The target is a PD-(D/E)XK endonuclease-like domain-containing protein from a Methanomicrobiales archaeon: MQRVKQEFCELPFVITFNGKRVTGKIDRLCERGDGTWMVIDYKSEGVVPEEYALVAETYAVSMGIYVEAARQILPGKTVEGWLYFTETGEFWNAGT

The starting binder is a 121-residue nanobody: QVQLQESGGGLVQAGGSLRLSCAASRSLDDIMAINWYRQPPGMQRELVATILSGGSTAYADSVKGRFTISRDRARNTVYLQMNSLKPEDTGVYYCNAVVLRLEPFEVLDYWGQGTQVTVSS

Backbone model:
């Protein structure tokens, strides 16, 4: 992972999603050196690397909402969703 | 608030089968995902299978082809059918429900008490 240019932790958001007001908080929102923004969701459960894709499937809907929130905060920017597995210190691209 | 009750664990010989049940206290339509985790003796808990609210399923590589997750919406119950059991499948099996709260938006995890599965050689 490149060094970040900017980052926000515990970032509150207020967006409109499917015609409804949605409020919440993003664990971490980081800008990489190439200008791509990452929404990072922390997973503290003991999960081995072989399970990362399955965990990403489990949380795909909620990651989609976090990424949409970031896109509304950062119009015109590239936004990616990422999981960070705290036990192993590894990142996983969750897509979107 | 979701309460989860697991059942169906027990002692079985290698090659045998068990069906675990997870009864939820609310409609499965209100739950984003229901997962089965297991914790082998002295090891970290690991994700085994997931069923999403839309009915899609996914499995850990170690159980593919042997385990099947399914649901009965009328009974608010999720099942884990475990076939061709191996001693390595021994552990406490936990049901986990992932729920989205929309105001404020929050991802909530609820856990059952666990049910012991022991596979003897």
């Amino acid at each position: 992972m490149q060094r970040v240019k900017q980052e926000f932790c515990e970032l509150p958001f207020v967006i409109t999603f499917n015609g409804k007001r949605v409020t919440g908080k993003i664990d971490r929102l980081c800008e990489r050196g190439d200008g791509t923004w990452m929404v990072i969701d922390y997973k503290s459960e003991g999960v081995v690397p072989e399970e990362y894709a399955l965990v990403a499937e489990t949380y795909a809907v909620s990651m989609g909402i976090y990424v949409e929130a970031a896109r509304q905060i950062l119009p015109g920017k590239t936004v990616e969703g990422w999981l960070y597995f705290t036990e192993t210190g590894e990142f996983w691209n969750a897509g979107t | 608030q979701v309460q989860l009750q697991e059942s169906g664990g027990g002692l079985v010989q290698a090659g045998g089968s068990l069906r675990l049940s997870c009864a939820a206290s609310r409609s499965l339509d209100d739950i984003m995902a229901i997962n089965w985790y297991r914790q082998p003796p002295g090891m970290q808990r690991e994700l085994v299978a997931t069923i999403l609210s839309g009915g899609s399923t996914a499995y850990a590589d170690s159980v593919k082809g042997r385990f099947t997750i399914s649901r009965d919406r009328a009974r608010n119950t999720v099942y884990l059918q475990m076939n061709s059991l191996k001693p390595e499948d021994t552990g406490v099996y936990y049901c986990n429900a992932v729920v989205l709260r929309l105001e404020p938006f929050e991802v909530l995890d609820y856990w059952g008490q666990g049910t012991q599965v022991t596979v003897s050689s």

The site of interest on the target combines a strand, R21 to K25, with a helical surface running from E51 to Y66. Numbering is sequential along each chain, without an antibody scheme. All structures here are computed, and each replacement's effect is inferred from them rather than measured.

## M32F and A33H

These two CDR1 replacements reduce predicted affinity for the target. Both introduce rings, but neither the starting nanobody nor the variant docks reliably, so contacts cannot tell us why. The starting design remains the parent sequence.

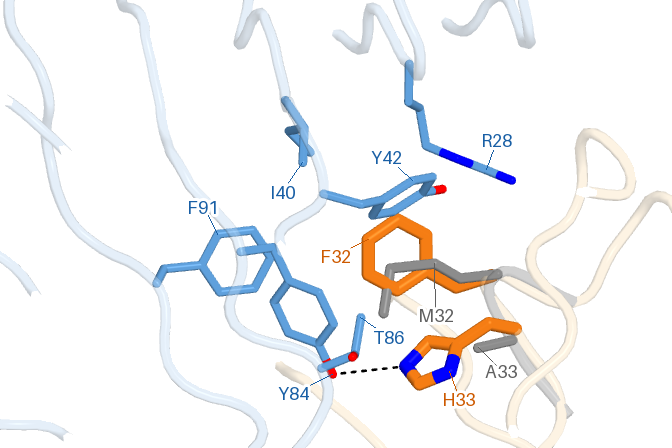
M32F and A33H near target Y42, Y84 and F91, with the old binder laid onto the new pose; old side chains are gray, new ones orange and target residues blue. Throughout, dashed lines are the polar contacts of just the one model drawn; the discussion ignores those that don't recur across predictions.

## M32F and F105V

With M32F in CDR1 and F105V in CDR3, the binder is expected to grip the target less well. Its placement stays uncertain, and we cannot separate the effects of adding one ring and removing another.

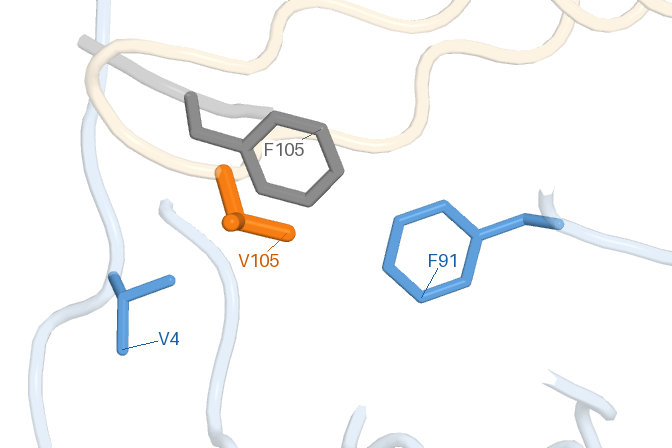
F105V near target V4 and F91, with the old binder laid onto the new pose.

## E103D

Compared with the parent sequence, E103D produces looser modelled binding. This CDR3 side chain keeps its charge and loses one methylene, so reach may matter, though there is no dependable geometry to check that against.

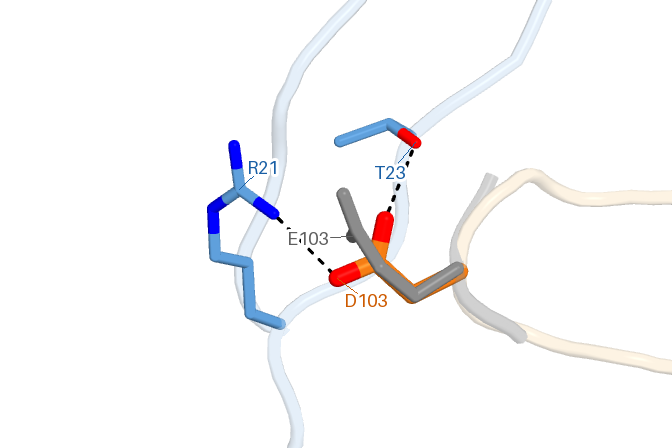
E103D with target R21 and T23.

## L100N and D109Q

Introduced into the parent sequence, L100N and D109Q produce a predicted loss in binding. CDR3 trades a hydrophobic residue and an acid for two amides, and the complex remains too poorly defined to blame either.

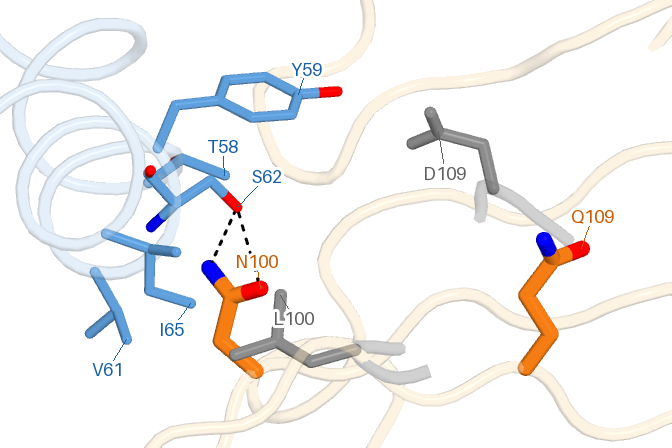
L100N and D109Q with target T58, Y59, V61, S62 and I65.

## E103W and D109E

The computed effect of E103W and D109E on binding is a reduction. One CDR3 acid becomes a bulky aromatic and the other lengthens, again without a trustworthy interface to interpret.

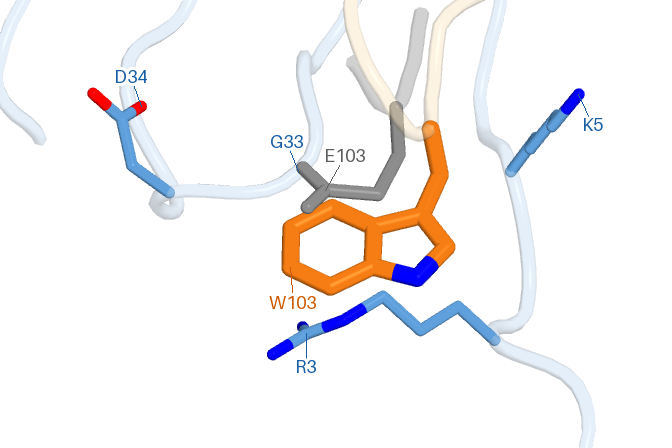
E103W near target R3, K5 and D34, with the old binder laid onto the new pose.

## A58V and Y59N

The A58V and Y59N replacements in the binder's CDR2 lower predicted affinity. They add a branched side chain and remove an aromatic one, but the docking is too uncertain to explain the result.

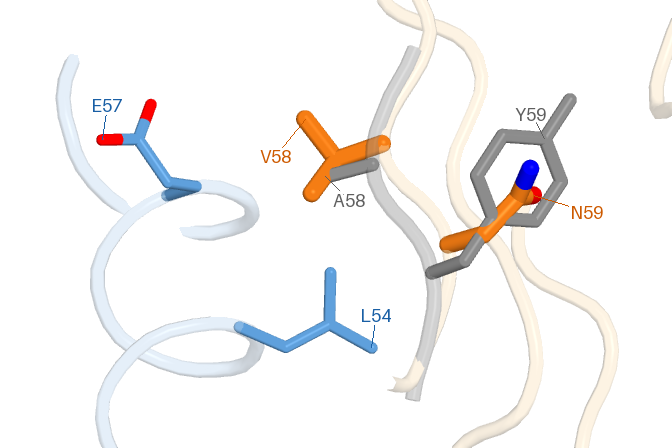
Binder replacements A58V and Y59N with target L54 and E57.

## V107M

With V107M, the nanobody's modelled grip is worse. A longer, more flexible hydrophobic residue in CDR3 does not settle it onto the target, and the parent sequence is unchanged.

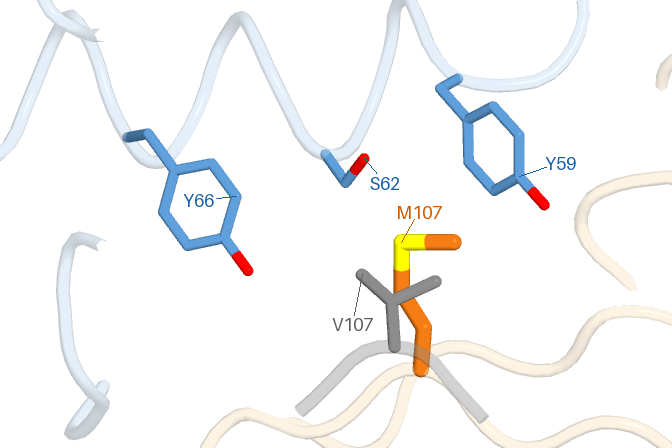
V107M with target Y59, S62 and Y66.

## S56R and F105I

Against the parent sequence, S56R and F105I produce tighter predicted binding, and both are carried forward. We now have a well-defined complex. In CDR2, R56 forms a salt bridge with target E57, which a short, uncharged serine could not make. In CDR3, I105 nestles against target S62, I65 and Y66, while its backbone hydrogen-bonds to that of target T23.

One loop thus supplies a charge pair, and the other bridges strand and helix with a hydrophobic residue. The replacements arrive together, so neither can claim the gain alone.

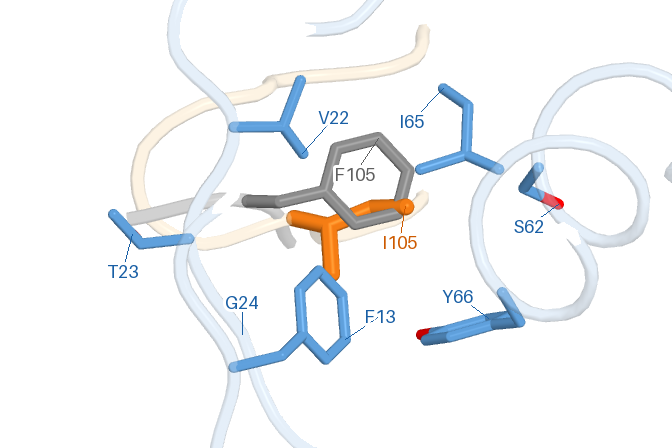
F105I with target F13, V22, T23, S62, I65 and Y66.

## R56A and E103I

Introducing R56A and E103I produces a large loss in computed binding. In the parent sequence, R56 pairs with target E57, while E103 lies against target R21 and forms a salt bridge with it. The variant removes both binder charges and no longer docks convincingly. Probably at least one of those pairs helps hold it in place.

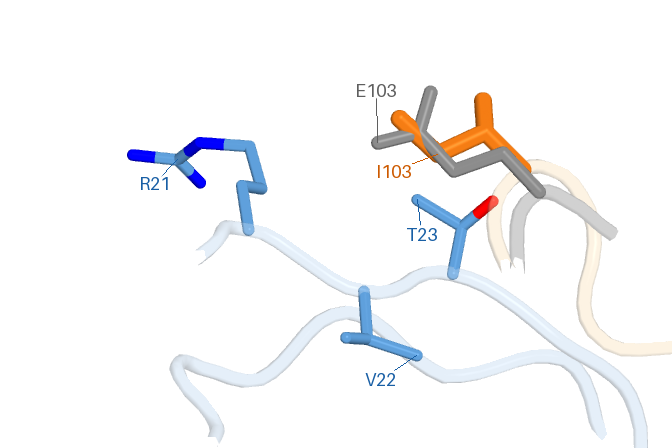
E103I with target R21, V22 and T23.

## E106D

The predicted effect of E106D on binding is an improvement, and it joins the parent sequence. Neither the glutamate nor the shorter aspartate at this CDR3 position touches the target consistently, so the contacts leave the gain unexplained.

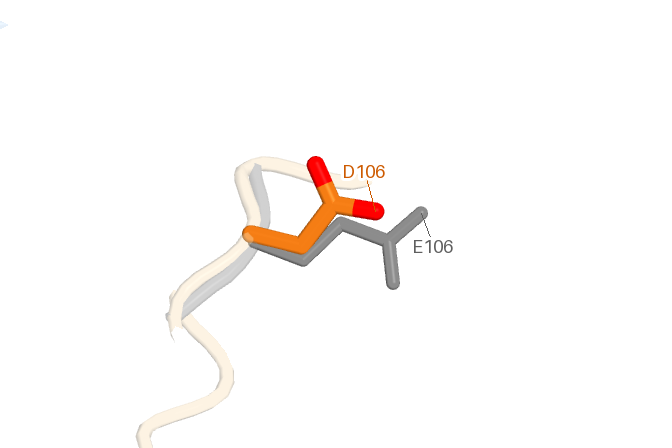
E106D, with no target residue close enough to draw.

## M32F and L102E

The M32F and L102E replacements sharply reduce expected affinity. Beforehand, binder M32 rests on target Y59, and binder L102 lies against target K20 and V22, with a main-chain hydrogen bond to target T23. Afterwards the placement is unreliable. A rigid ring may fit poorly at 32, or a carboxylate may be unwelcome beside the valine; this variant cannot distinguish them.

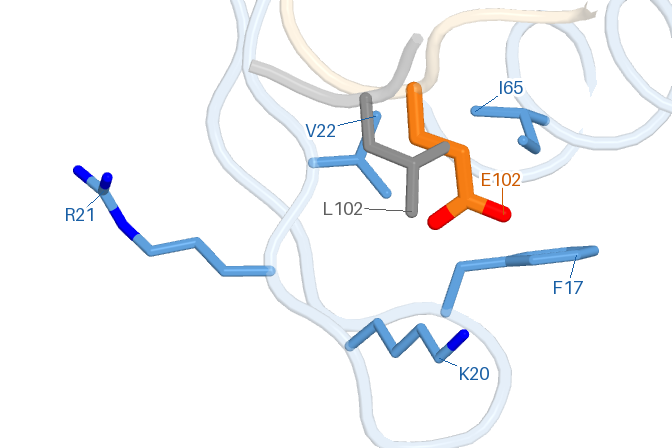
L102E near target K20, R21 and V22, with the variant laid onto the earlier pose.

## L102G and E103N

With L102G and E103N, the binder is predicted to grip far worse. Glycine removes the side chain that meets target K20 and V22, and neutral asparagine cannot keep the salt bridge to target R21. The defined pose disappears, plausibly because two neighbouring holds on the strand go at once.

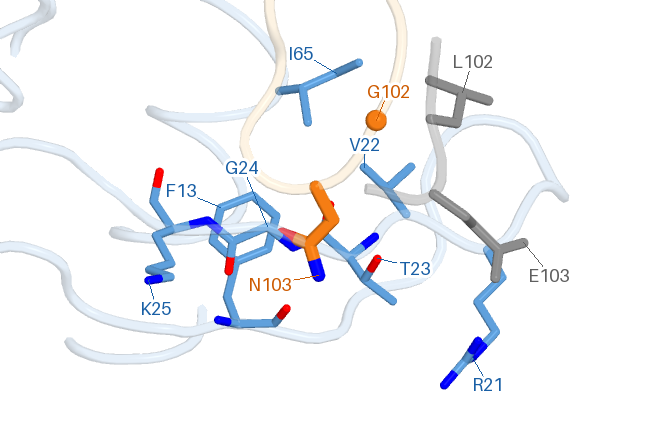
L102G and E103N near target R21, V22 and T23, with the variant laid onto the earlier pose.

## A33V and V98I

Relative to the parent sequence, A33V and V98I give looser modelled binding. Both original residues only graze target T58. V33 in CDR1 now packs against it, while I98 in CDR3 still just brushes it, and binder M32 loses its contact with target Y59. The extra bulk around the threonine may disturb nearby packing, and neither replacement is kept.

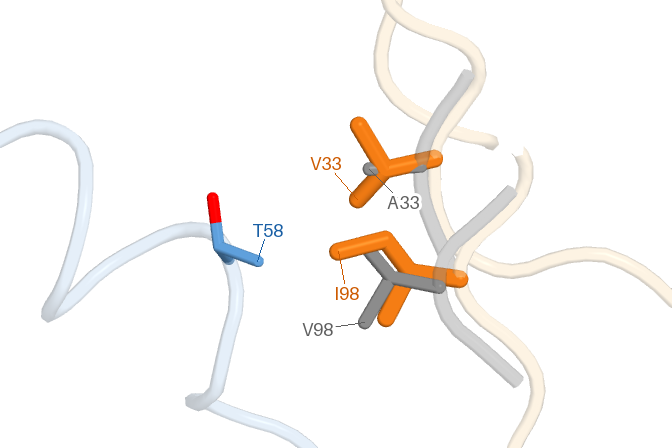
A33V and V98I with target T58.

## V98K and L102G

Placed in the parent sequence, V98K and L102G produce a large predicted gain in binding, and both are retained. Where valine hardly reaches target T58, K98 lies along target T58 and Y59 and hydrogen-bonds to the tyrosine. Lysine seems to suit this spot, offering a long aliphatic stem and a polar tip that isoleucine lacks.

G102 gives up the leucine's contacts with the strand, and the interface rearranges. Binder M32 gains target V61 and S62, and binder A33 settles against target T58. Meanwhile binder T50 leaves target L54, and binder L52 loosens from target E57 and T58. Since L102G also appears in a much poorer variant, K98 is the tempting explanation, but it is not tested alone.

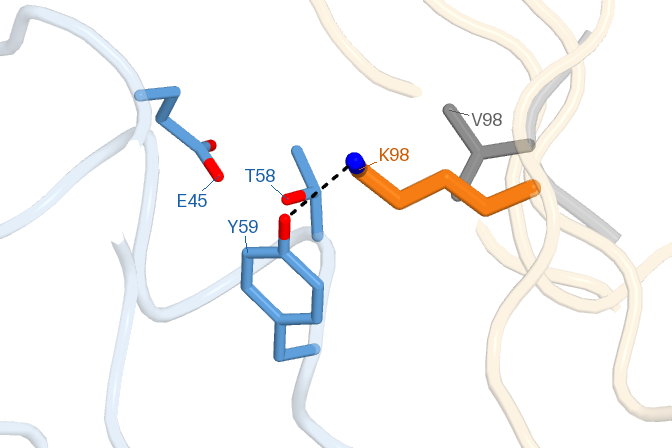
V98K with target E45, T58 and Y59.

## Y59I and I105F

The computed effect of binder replacements Y59I and I105F is about neutral, so the parent sequence stands. Either residue at binder position 59 only skims target L54. F105 keeps the isoleucine's contacts with target V22, I65 and Y66 and its backbone bond to target T23, and adds target F13 and S62. However, binder A33 and P104 lose their packing against target T58 and G24, respectively.

These changes may cancel. Phenylalanine evidently fits in this background, which cautions against crediting the earlier gain to F105I alone.

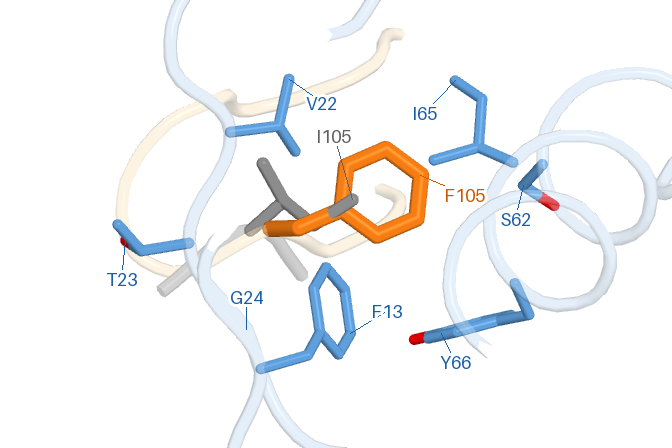
I105F with target F13, V22, T23, S62, I65 and Y66.

## L52N and L100I

The L52N and L100I replacements enhance predicted affinity and are kept. In CDR2, L52 has only glancing contact with target E57, T58 and A60, whereas N52 sits against target V61. In CDR3, I100 meets target S62 as leucine did.

Elsewhere, binder L47 gains packing with target T58 and binder A58 with target E57, and binder E46 is no longer close to the like-charged target E51. The benefit may come from better seating on the helix, through either replacement or both.

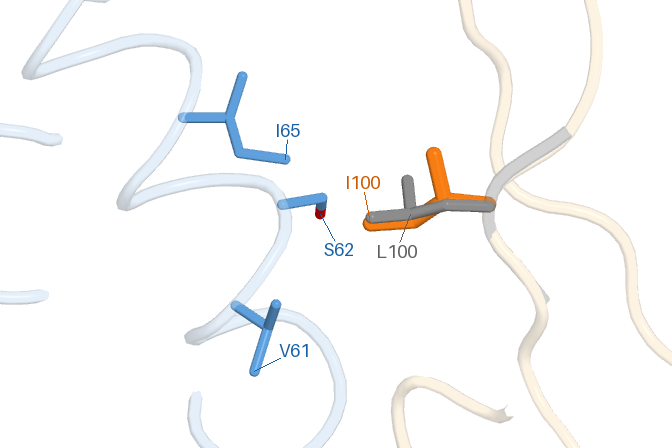
L100I with target V61, S62 and I65.

## The resulting design

The best design carries L52N, S56R, V98K, L100I, L102G, F105I and E106D. It has a confidently modelled interface and is predicted to bind far better than the starting nanobody.

Its sequence is: QVQLQESGGGLVQAGGSLRLSCAASRSLDDIMAINWYRQPPGMQRELVATINSGGRTAYADSVKGRFTISRDRARNTVYLQMNSLKPEDTGVYYCNAKVIRGEPIDVLDYWGQGTQVTVSS

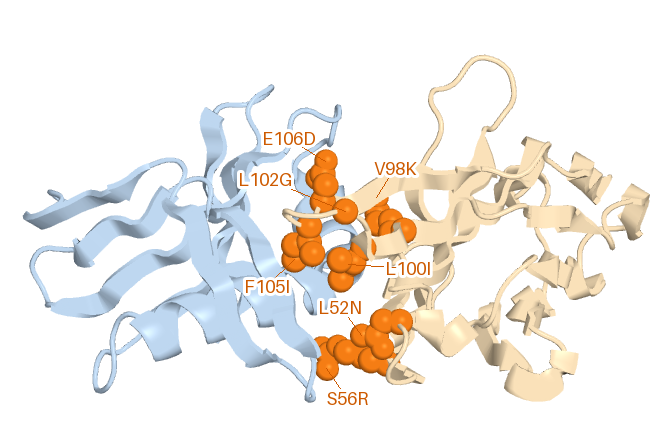
The whole final complex, with the target pale blue, the binder pale orange and side chains that differ from the start as orange spheres.

## What this target wants

The predictions favor broad coverage of the helical surface with a few well-placed polar groups. Binder R56 supplies a positive charge for target E57, and K98 a long side chain that hydrogen-bonds to target Y59. Binder A33, N35, T50 and framework L47 surround target T58, with L47 also covering target L54 and V55 and making a backbone hydrogen bond to target E51. Flexible binder M32 spans target Y59, V61 and S62, supported by binder V107, N52 and I100, respectively.

Between helix and strand, the models favor a sizeable hydrophobic residue at binder position 105, isoleucine or phenylalanine, with its backbone bonded to target T23 and binder P104 alongside. Aspartate is preferred to glutamate at 106, and glycine is acceptable at 102 in the company of K98.

The predictions discourage removing the charges at binder positions 56 and 103 together, or adding branched bulk at both 33 and 98. Every variant that carries M32F or alters E103 also fares worse. Those warnings are less specific, since most of those replacements come in pairs and E103 is not among the final design's steady contacts.